# Shaping a nanobody against a DUF1285 protein

How can a binder cover oily and aromatic side chains while accommodating the charges and polar backbone beside them? That is the problem posed by this site, which spans helix, strand and loop on a DUF1285 domain-containing protein from a Gammaproteobacteria bacterium. All structures and binding effects here are computed, not measured.

Target sequence: MSAKASVSRAGIITVPAPIRSRVLKSAYALLSHLDDVKDKRPPIQLWQPGRVTESRMRIDVDGNWFQEGAAIERLRLARLFTSILRREDDGQYYLITPVEKSRVDVEDAPFVIIGMDVRGSGSSRVITFTTNMAESVVVSDAHPLVFRAGRQEAPLPYVHVRDGLDARVSRAVYYDLMELVEEGAHEGRPWYGISAGGRFFPIQPADATPV

Starting nanobody: QVQLVESGGGLVQAGGSLRLSCAASGRTAGINAIGWFRQAQGKEREFVATILWRRGKTYYTNSVKGRFTISRDDATNTVYLQMNSLKPEDTAIYYCAALLLLVKLPLDDPDGYSYWGQGTQVTVSS

Computed backbone of the complex, before any changes:
């Protein structure tokens, strides 16, 4: 069967174009068994392929996926690709299969945080983010919230999701997150930061900005 | 998402006083500092004073130390610039501006300020 068909034209469901790159064909073959029966990610941590290729795929600053300039609009397909995405020690992002890794151009971060839920307060606070791929991330030591100083405008923070993949906090969620800012001790001095999961995630020193 | 509105400008004789106000509204929790800058005719915008939003520490350019006082009213999210012993060289358009958390630029660098008010004219006649 050349491609799985879904309701087309009359039911406003588009049959997807066949996947033509070797990496994408391998990814489809690998993931089709998992996607239908199990809600699990492939064990990409077990794979260390030596062959490197170019997928001609891009993730833009908003977390949208493109292949050769054409948007990948189906969320399920984008989620499949994120399930085999890994950041390597060279700082590059790859779709990982048992036989090859294929580079993806990531403009900023592969995920975007589009929602936030907050329960509790102080050190007992639980912050749960929702990514644009419908994944939940609980802010913790395993999923730290990181603030990086920026050049021109208020820079957006990041949270670690998995496999070297980060999510950039959207501007709307950033404003909600700033309502949680408090002072705390970090590196022997007062810092602005956010407490969650029994940890303090520092933003910046509270005691000075040189004139 | 942050709005700043200045008021209190006007014409005053040398040696006189004015009090400028900067009302901040919107999503103000991310503000690190509110500063006042001024721009005289034909000159670049220059730093006047700034106040840290949460800690209240103040900083002044040398030419206004002892004459100008910046303060904040937490109840109204309004920052004031009290200007005493005014001189003709203080004549300028005065702007308030907001510096957000995580901006790497110094408090006296206008390029670090993300939100600006419309400006209010201060004219000091001799």
């Amino acid at each position: 069967m050349s491609a799985k068909a879904s309701v087309s034209r009359a039911g406003i469901i588009t049959v997807p174009a066949p996947i033509r790159s070797r990496v994408l064909k391998s990814a489809y073959a690998l993931l089709s068994h998992l996607d239908d029966v199990k809600d699990k990610r492939p064990p990409i941590q077990l794979w260390q392929p030596g062959r490197v290729t170019e997928s001609r795929m891009r993730i833009d600053v908003d977390g949208n996926w493109f292949q050769e300039g054409a948007a990948i609009e189906r969320l399920r397909l984008a989620r499949l690709f994120t399930s085999i995405l890994r950041r390597e020690d060279d700082g590059q992002y790859y779709l990982i299969t048992p036989v090859e890794k294929s580079r993806v151009d990531v403009e900023d971060a592969p995920f975007v945080i589009i929602g936030m839920d907050v329960r509790g307060s102080g050190s007992s606070r639980v912050i749960t983010f929702t990514t644009n791929m419908a994944e939940s991330v609980v802010v913790s030591d395993a999923h730290p919230l990181v603030f990086r100083a920026g050049r021109q405008e208020a820079p957006l923070p990041y949270v670690h999701v998995r496999d070297g993949l980060d999510a950039r906090v959207s501007r709307a969620v950033y404003y909600d997150l700033m309502e949680l800012v408090e002072e705390g001790a970090h590196e022997g001095r007062p810092w602005y930061g956010i407490s969650a999961g029994g940890r303090f995630f520092p933003i910046q020193p509270a005691d000075a900005t040189p004139v | 998402q942050v709005q700043l509105v200045e008021s209190g400008g006007g014409l005053v004789q040398a040696g006189g006083s004015l009090r400028l106000s900067c009302a901040a509204s919107g999503r103000t929790a991310g503000i690190n500092a509110i500063g006042w800058f001024r721009q005289a005719q034909g000159k670049e915008r220059e730093f006047v004073a700034t106040i840290l939003w949460r800690r209240g520490k103040t900083y002044y350019t040398n030419s206004v130390k002892g004459r100008f006082t910046i303060s904040r009213d937490d109840a109204t999210n309004t920052v004031y610039l009290q200007m005493n012993s005014l001189k003709p060289e203080d004549t300028a358009i005065y702007y308030c501006a907001a510096l957000l958390l995580l901006v790497k630029l110094p408090l006296d660098d206008p390029d670090g300020y993300s939100y600006w008010g419309q400006g209010t004219q201060v004219t000091v006649s001799s």

Numbering runs sequentially along each chain, without an antibody scheme. Every swap is in the nanobody, whose binding loops are CDR1, CDR2 and CDR3. Each mutant is built from and compared with the best design so far, called the reference.

## Y59R and L102W

What follows from Y59R in CDR2 with L102W in CDR3? The mutant ranks far lower and has no reliable pose. In the reference, Y59 rests on target V211, while L102 nestles against target F147, A149, P155 and I203. Tryptophan may be too bulky, but the new charge could also be responsible.

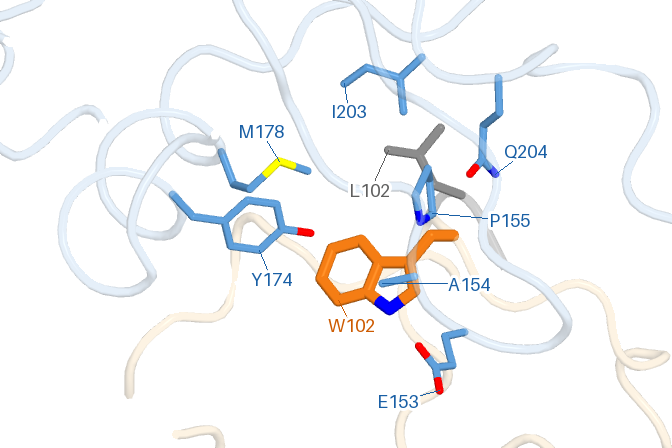
L102W, old side chain gray and new orange, with target residues including P155, Y174 and I203 in blue. Each close-up shows one of several predicted models, with close polar atoms joined by dashes; the discussion ignores those that don't recur across predictions.

## L52E

How does an acid fare in CDR2? L52E ranks higher and becomes the reference. Leucine only grazes target A206, and glutamate only grazes target A208. Binder P106 gains packing on target V211, so the benefit may be indirect.

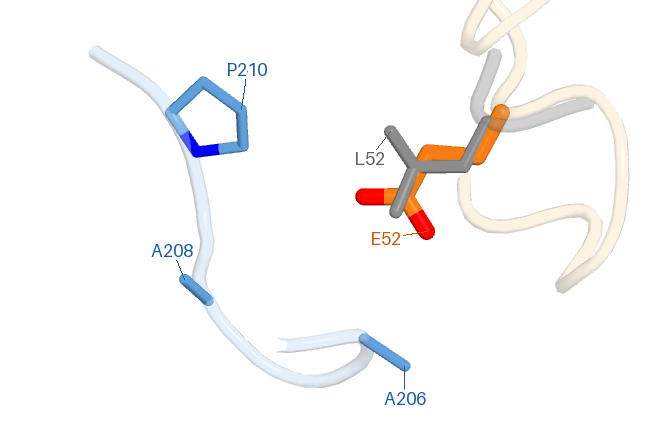
L52E near target A206, A208 and P210.

## G112Y and Y115L

What if CDR3 gains one tyrosine and loses another? With G112Y and Y115L, predicted affinity is far lower. G112 scarcely reaches target Q152, whereas Y115 hydrogen-bonds to target Y175, which a leucine side chain cannot do. The mutant's placement is uncertain, and the two effects cannot be separated here.

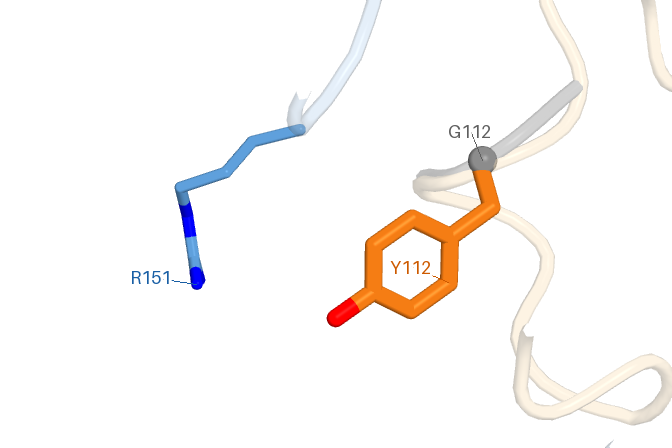
G112Y, overlaid on the reference pose, near target R151.

## L102F and L105E

Where do the CDR3 swaps L102F and L105E leave the design? It comes out far behind in the prediction, without a dependable pose. L102 fits against target F147, A154 and I203, and L105 lies on target R151. Glutamate could in principle pair with that arginine, but either swap may spoil the packing.

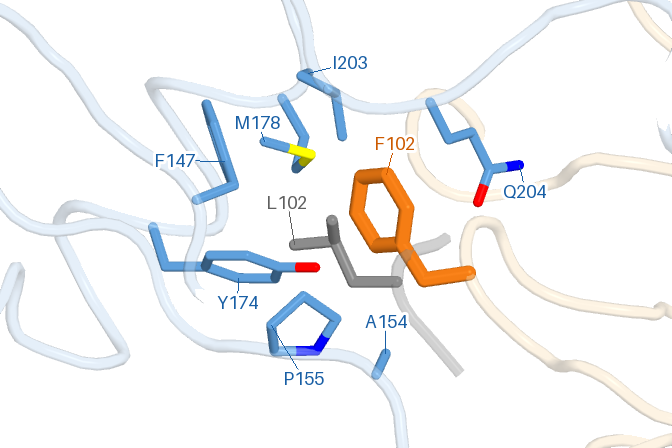
L102F among target F147, A154, P155 and I203.

## G30P

What does proline do in CDR1? G30P ranks far worse. Glycine only brushes target M178, and the mutant cannot be placed reliably. Proline's ring may force an unsuitable backbone shape on the loop.

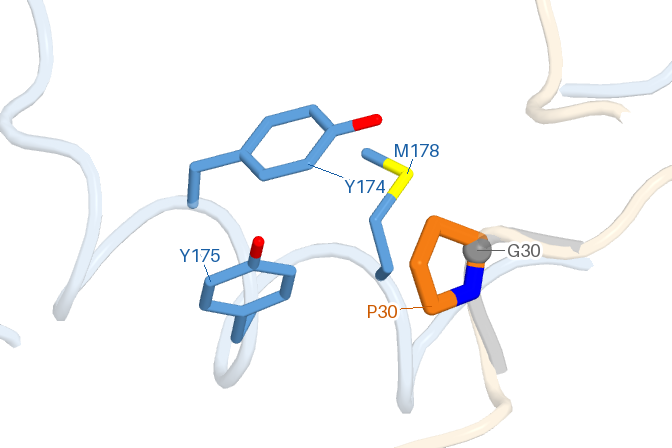
G30P, overlaid on the reference pose, beside target Y174, Y175 and M178.

## Y115L

How does Y115L fare alone? It ranks far lower, so this CDR3 swap needs no help from G112Y to do harm. No clear pose emerges, but losing the hydrogen bond to target Y175 is a plausible cause.

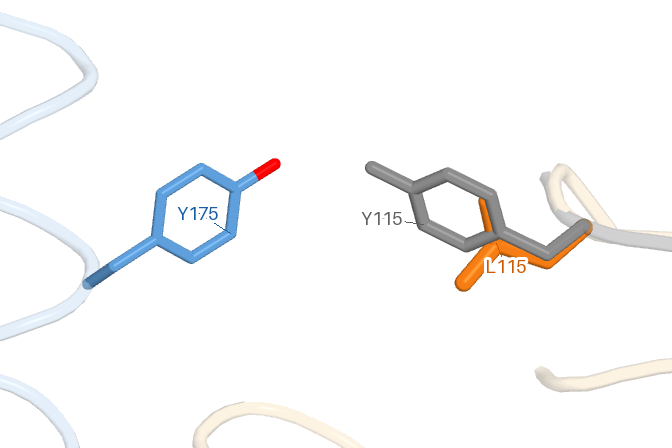
Y115L, overlaid on the reference pose, beside target Y175.

## L101E and Y115L

What happens when L101E accompanies Y115L in CDR3? Predicted affinity is again far below the reference's, and the pose is unresolved. L101 packs against target V181, Y192 and Q204, where burying a charge could be costly. However, Y115L alone suffices for a large drop.

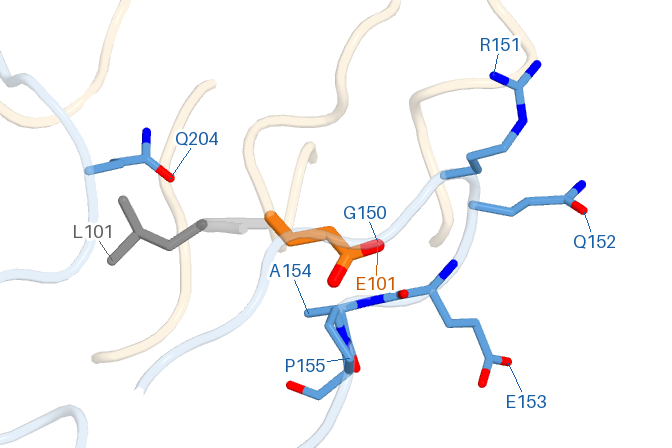
L101E, overlaid on the reference pose, near target G150 through P155 and Q204.

## R55V

How does a small hydrocarbon compare with arginine in CDR2? R55V ranks far worse, with no trustworthy placement. R55 forms a salt bridge with target E183 and a hydrogen bond to the backbone of target A206. Valine's side chain can supply neither, which probably explains the loss.

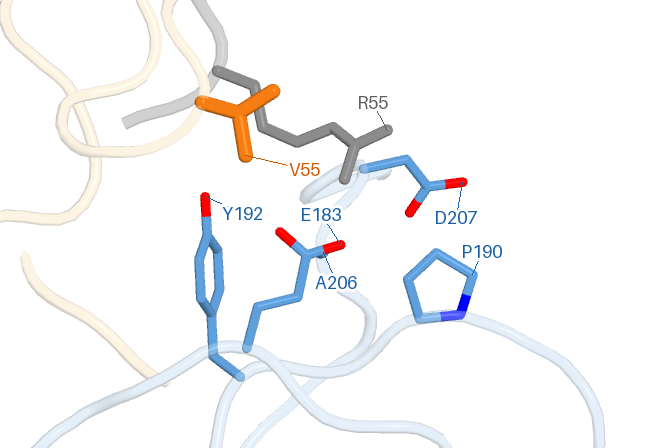
R55V near target E183, Y192, A206 and D207.

## L100Y

What comes of an aromatic ring at position 100 in CDR3? The prediction puts L100Y far behind. Leucine sits against the small target residue A154. A rigid ring may fit poorly there, though no firm pose confirms this.

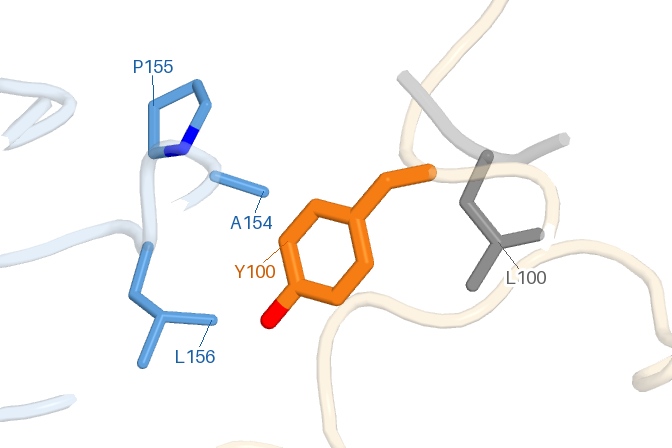
L100Y beside target A154, P155 and L156.

## L105Y

And the same swap farther along CDR3? L105Y ranks better and joins L52E in the reference. Both leucine and tyrosine lie against target R151. An aromatic face may suit arginine's flat, positively charged end better than leucine does.

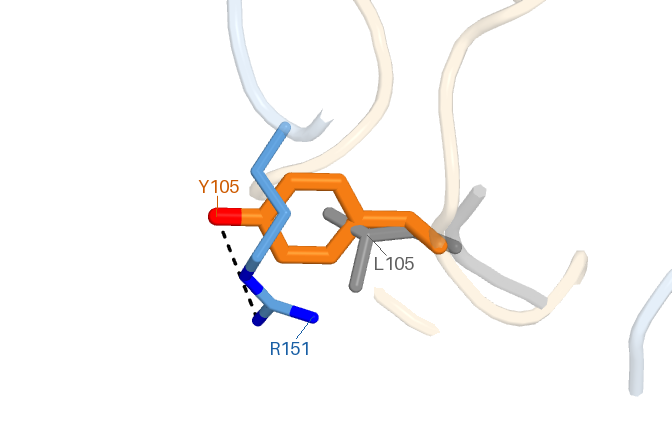
L105Y beside target R151.

## L100R and S114E

What do the opposite charges of L100R and S114E bring to CDR3? The mutant ranks lower. R100 keeps leucine's contact with target A154 and adds hydrogen bonds to target Y174 and the backbone of A154 and P155. S114 hardly meets target E153, whereas E114 forms a salt bridge with target R171.

However, R100 also approaches that positive R171. Elsewhere, binder L101 gains packing on target V181, while binder A29 loses target M178. Repulsion and lost packing may outweigh the new bonds.

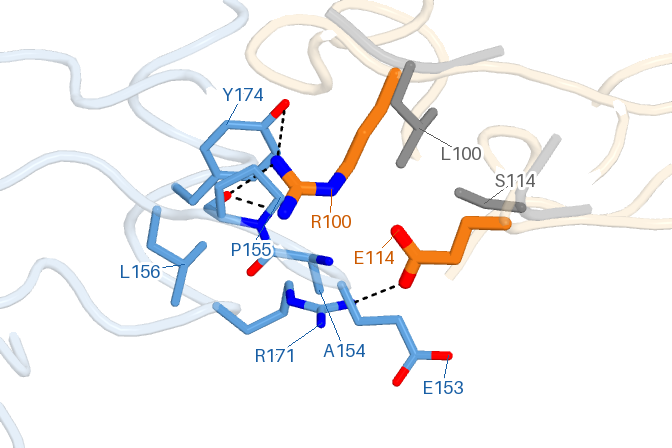
L100R and S114E near target A154, P155, R171 and Y174.

## R54V

What is the effect of R54V in CDR2? Predicted affinity is far lower, and the binding geometry is uncertain. R54 lies against target V181 and Y192, a reminder that arginine offers packing surface as well as charge. Valine is probably too short to replace it.

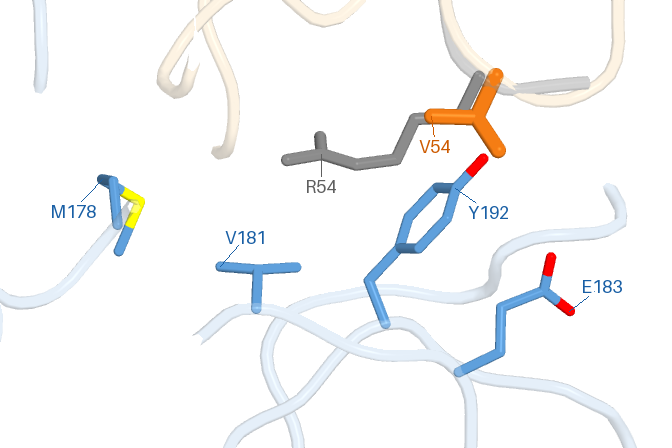
R54V, overlaid on the reference pose, near target V181, E183 and Y192.

## L101T

How does a smaller, more polar residue fare at CDR3 position 101? L101T ranks far worse and yields no convincing pose. Leucine packs against target Y192 and Q204, and threonine likely lacks the hydrophobic reach to do so.

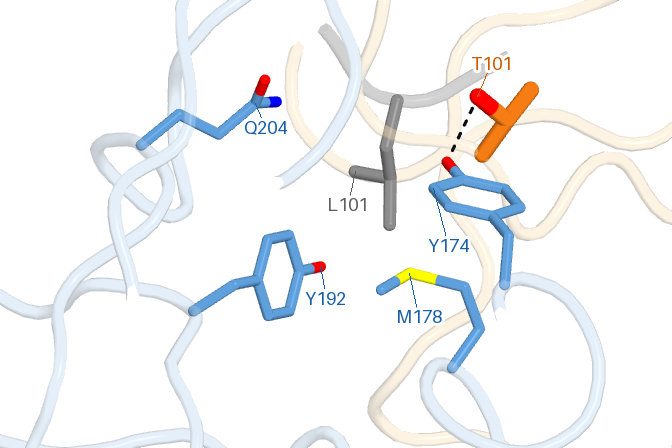
L101T among target Y174, M178, Y192 and Q204.

## A29G and L101R

What results from A29G in CDR1 with L101R in CDR3? The pair falls far behind in the prediction, with no settled placement. Glycine removes the methyl group that A29 offers target M178 and E179, while arginine puts charge where leucine meets target Y192 and Q204. Either could be responsible.

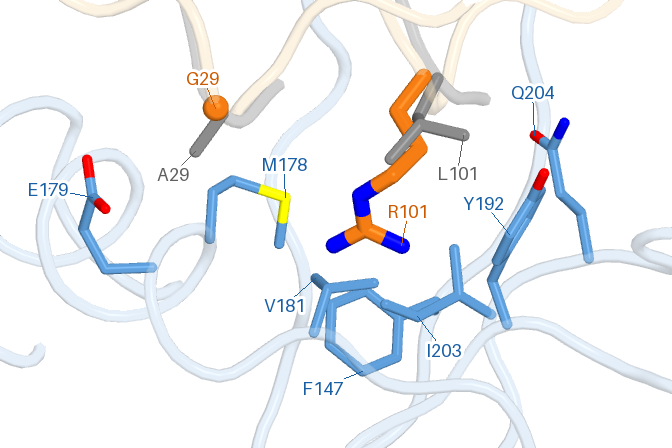
A29G and L101R, overlaid on the reference pose, near target M178, E179, Y192 and Q204.

## Y105I

How does isoleucine compare with tyrosine in CDR3? Y105I ranks far lower and cannot be positioned reliably. It removes the ring lying on target R151. Tyrosine outranks both leucine and isoleucine here, suggesting that an aromatic side chain matters more than greasiness alone.

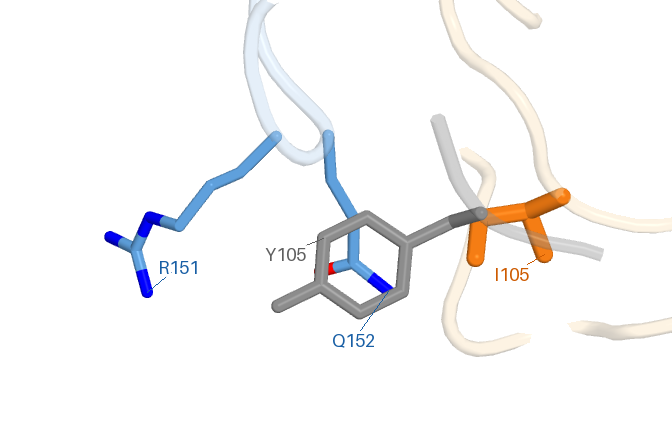
Y105I beside target R151 and Q152.

## G30T and E52L

What happens with G30T in CDR1 and the reversal E52L in CDR2? The mutant comes out ahead in the prediction and becomes the reference. Where glycine skims target M178, threonine packs against target Y175 and M178. E52 has no stable contact, and L52 only brushes target A206 and A208.

Binder Y59 also gains packing on target P210, while binder R27 loses its salt bridge to target D176. Threonine's packing is a plausible source of the gain, but G30T is never tested alone.

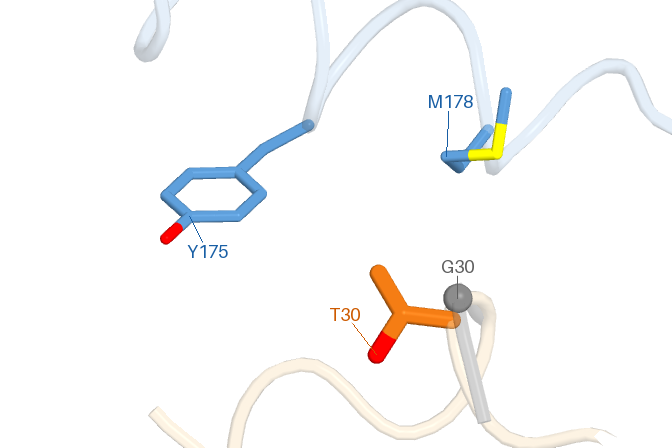
G30T beside target Y175 and M178.

## K104L

What does removing a CDR3 charge with K104L do? The mutant ranks far worse. K104 rests on target A149 and forms a backbone hydrogen bond with target G150, whereas L104 holds no lasting contact. Binder L102 gains target P155 but loses A149, A154 and its own backbone bond to G150. One side-chain swap thus appears to unseat a stretch of loop.

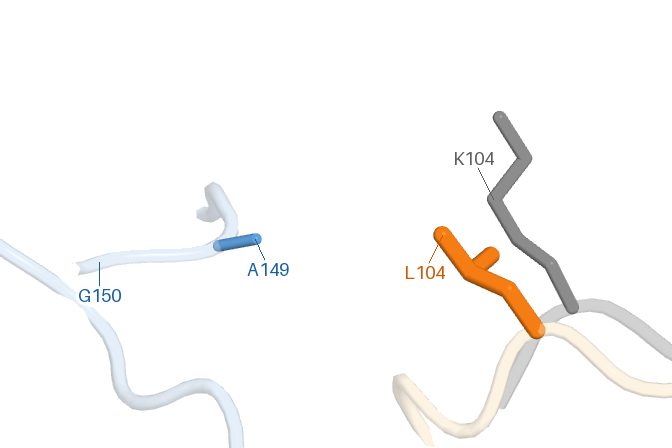
K104L beside target A149 and G150.

## The resulting design

The best design is the G30T and E52L mutant, which ranks far higher than the start. With position 52 back to leucine, its net changes are G30T and L105Y.

Final nanobody: QVQLVESGGGLVQAGGSLRLSCAASGRTATINAIGWFRQAQGKEREFVATILWRRGKTYYTNSVKGRFTISRDDATNTVYLQMNSLKPEDTAIYYCAALLLLVKYPLDDPDGYSYWGQGTQVTVSS

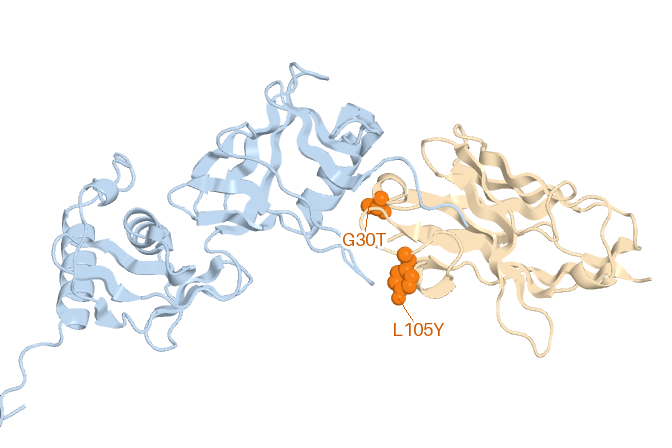
The final complex, target pale blue and binder pale orange, with side chains that differ from the start as orange spheres.

## What this target wants

The predictions favor a hydrophobic CDR3 center, with L101 against target Y192 and Q204, and L102 against target F147, A149, A154 and I203. They favor keeping lysine at 104, which joins L102 in backbone bonding to target G150, and tyrosine at 105 against target R151.

In CDR2, they favor long arginines: R54 for packing on target V181 and Y192, and R55 for pairing with target E183. In CDR1, the preferred design sets compact A29 and T30 against the target helix bearing Y175, M178 and E179.

The predictions disfavor shortening either CDR2 arginine to valine, or placing proline at 30, threonine at 101, leucine at 104 or isoleucine at 105. They also favor retaining binder L100 and Y115, although neither is among the final design's main contacts. Extra polar bonds are no guarantee of higher predicted affinity, particularly when they bring positive charge near target R171.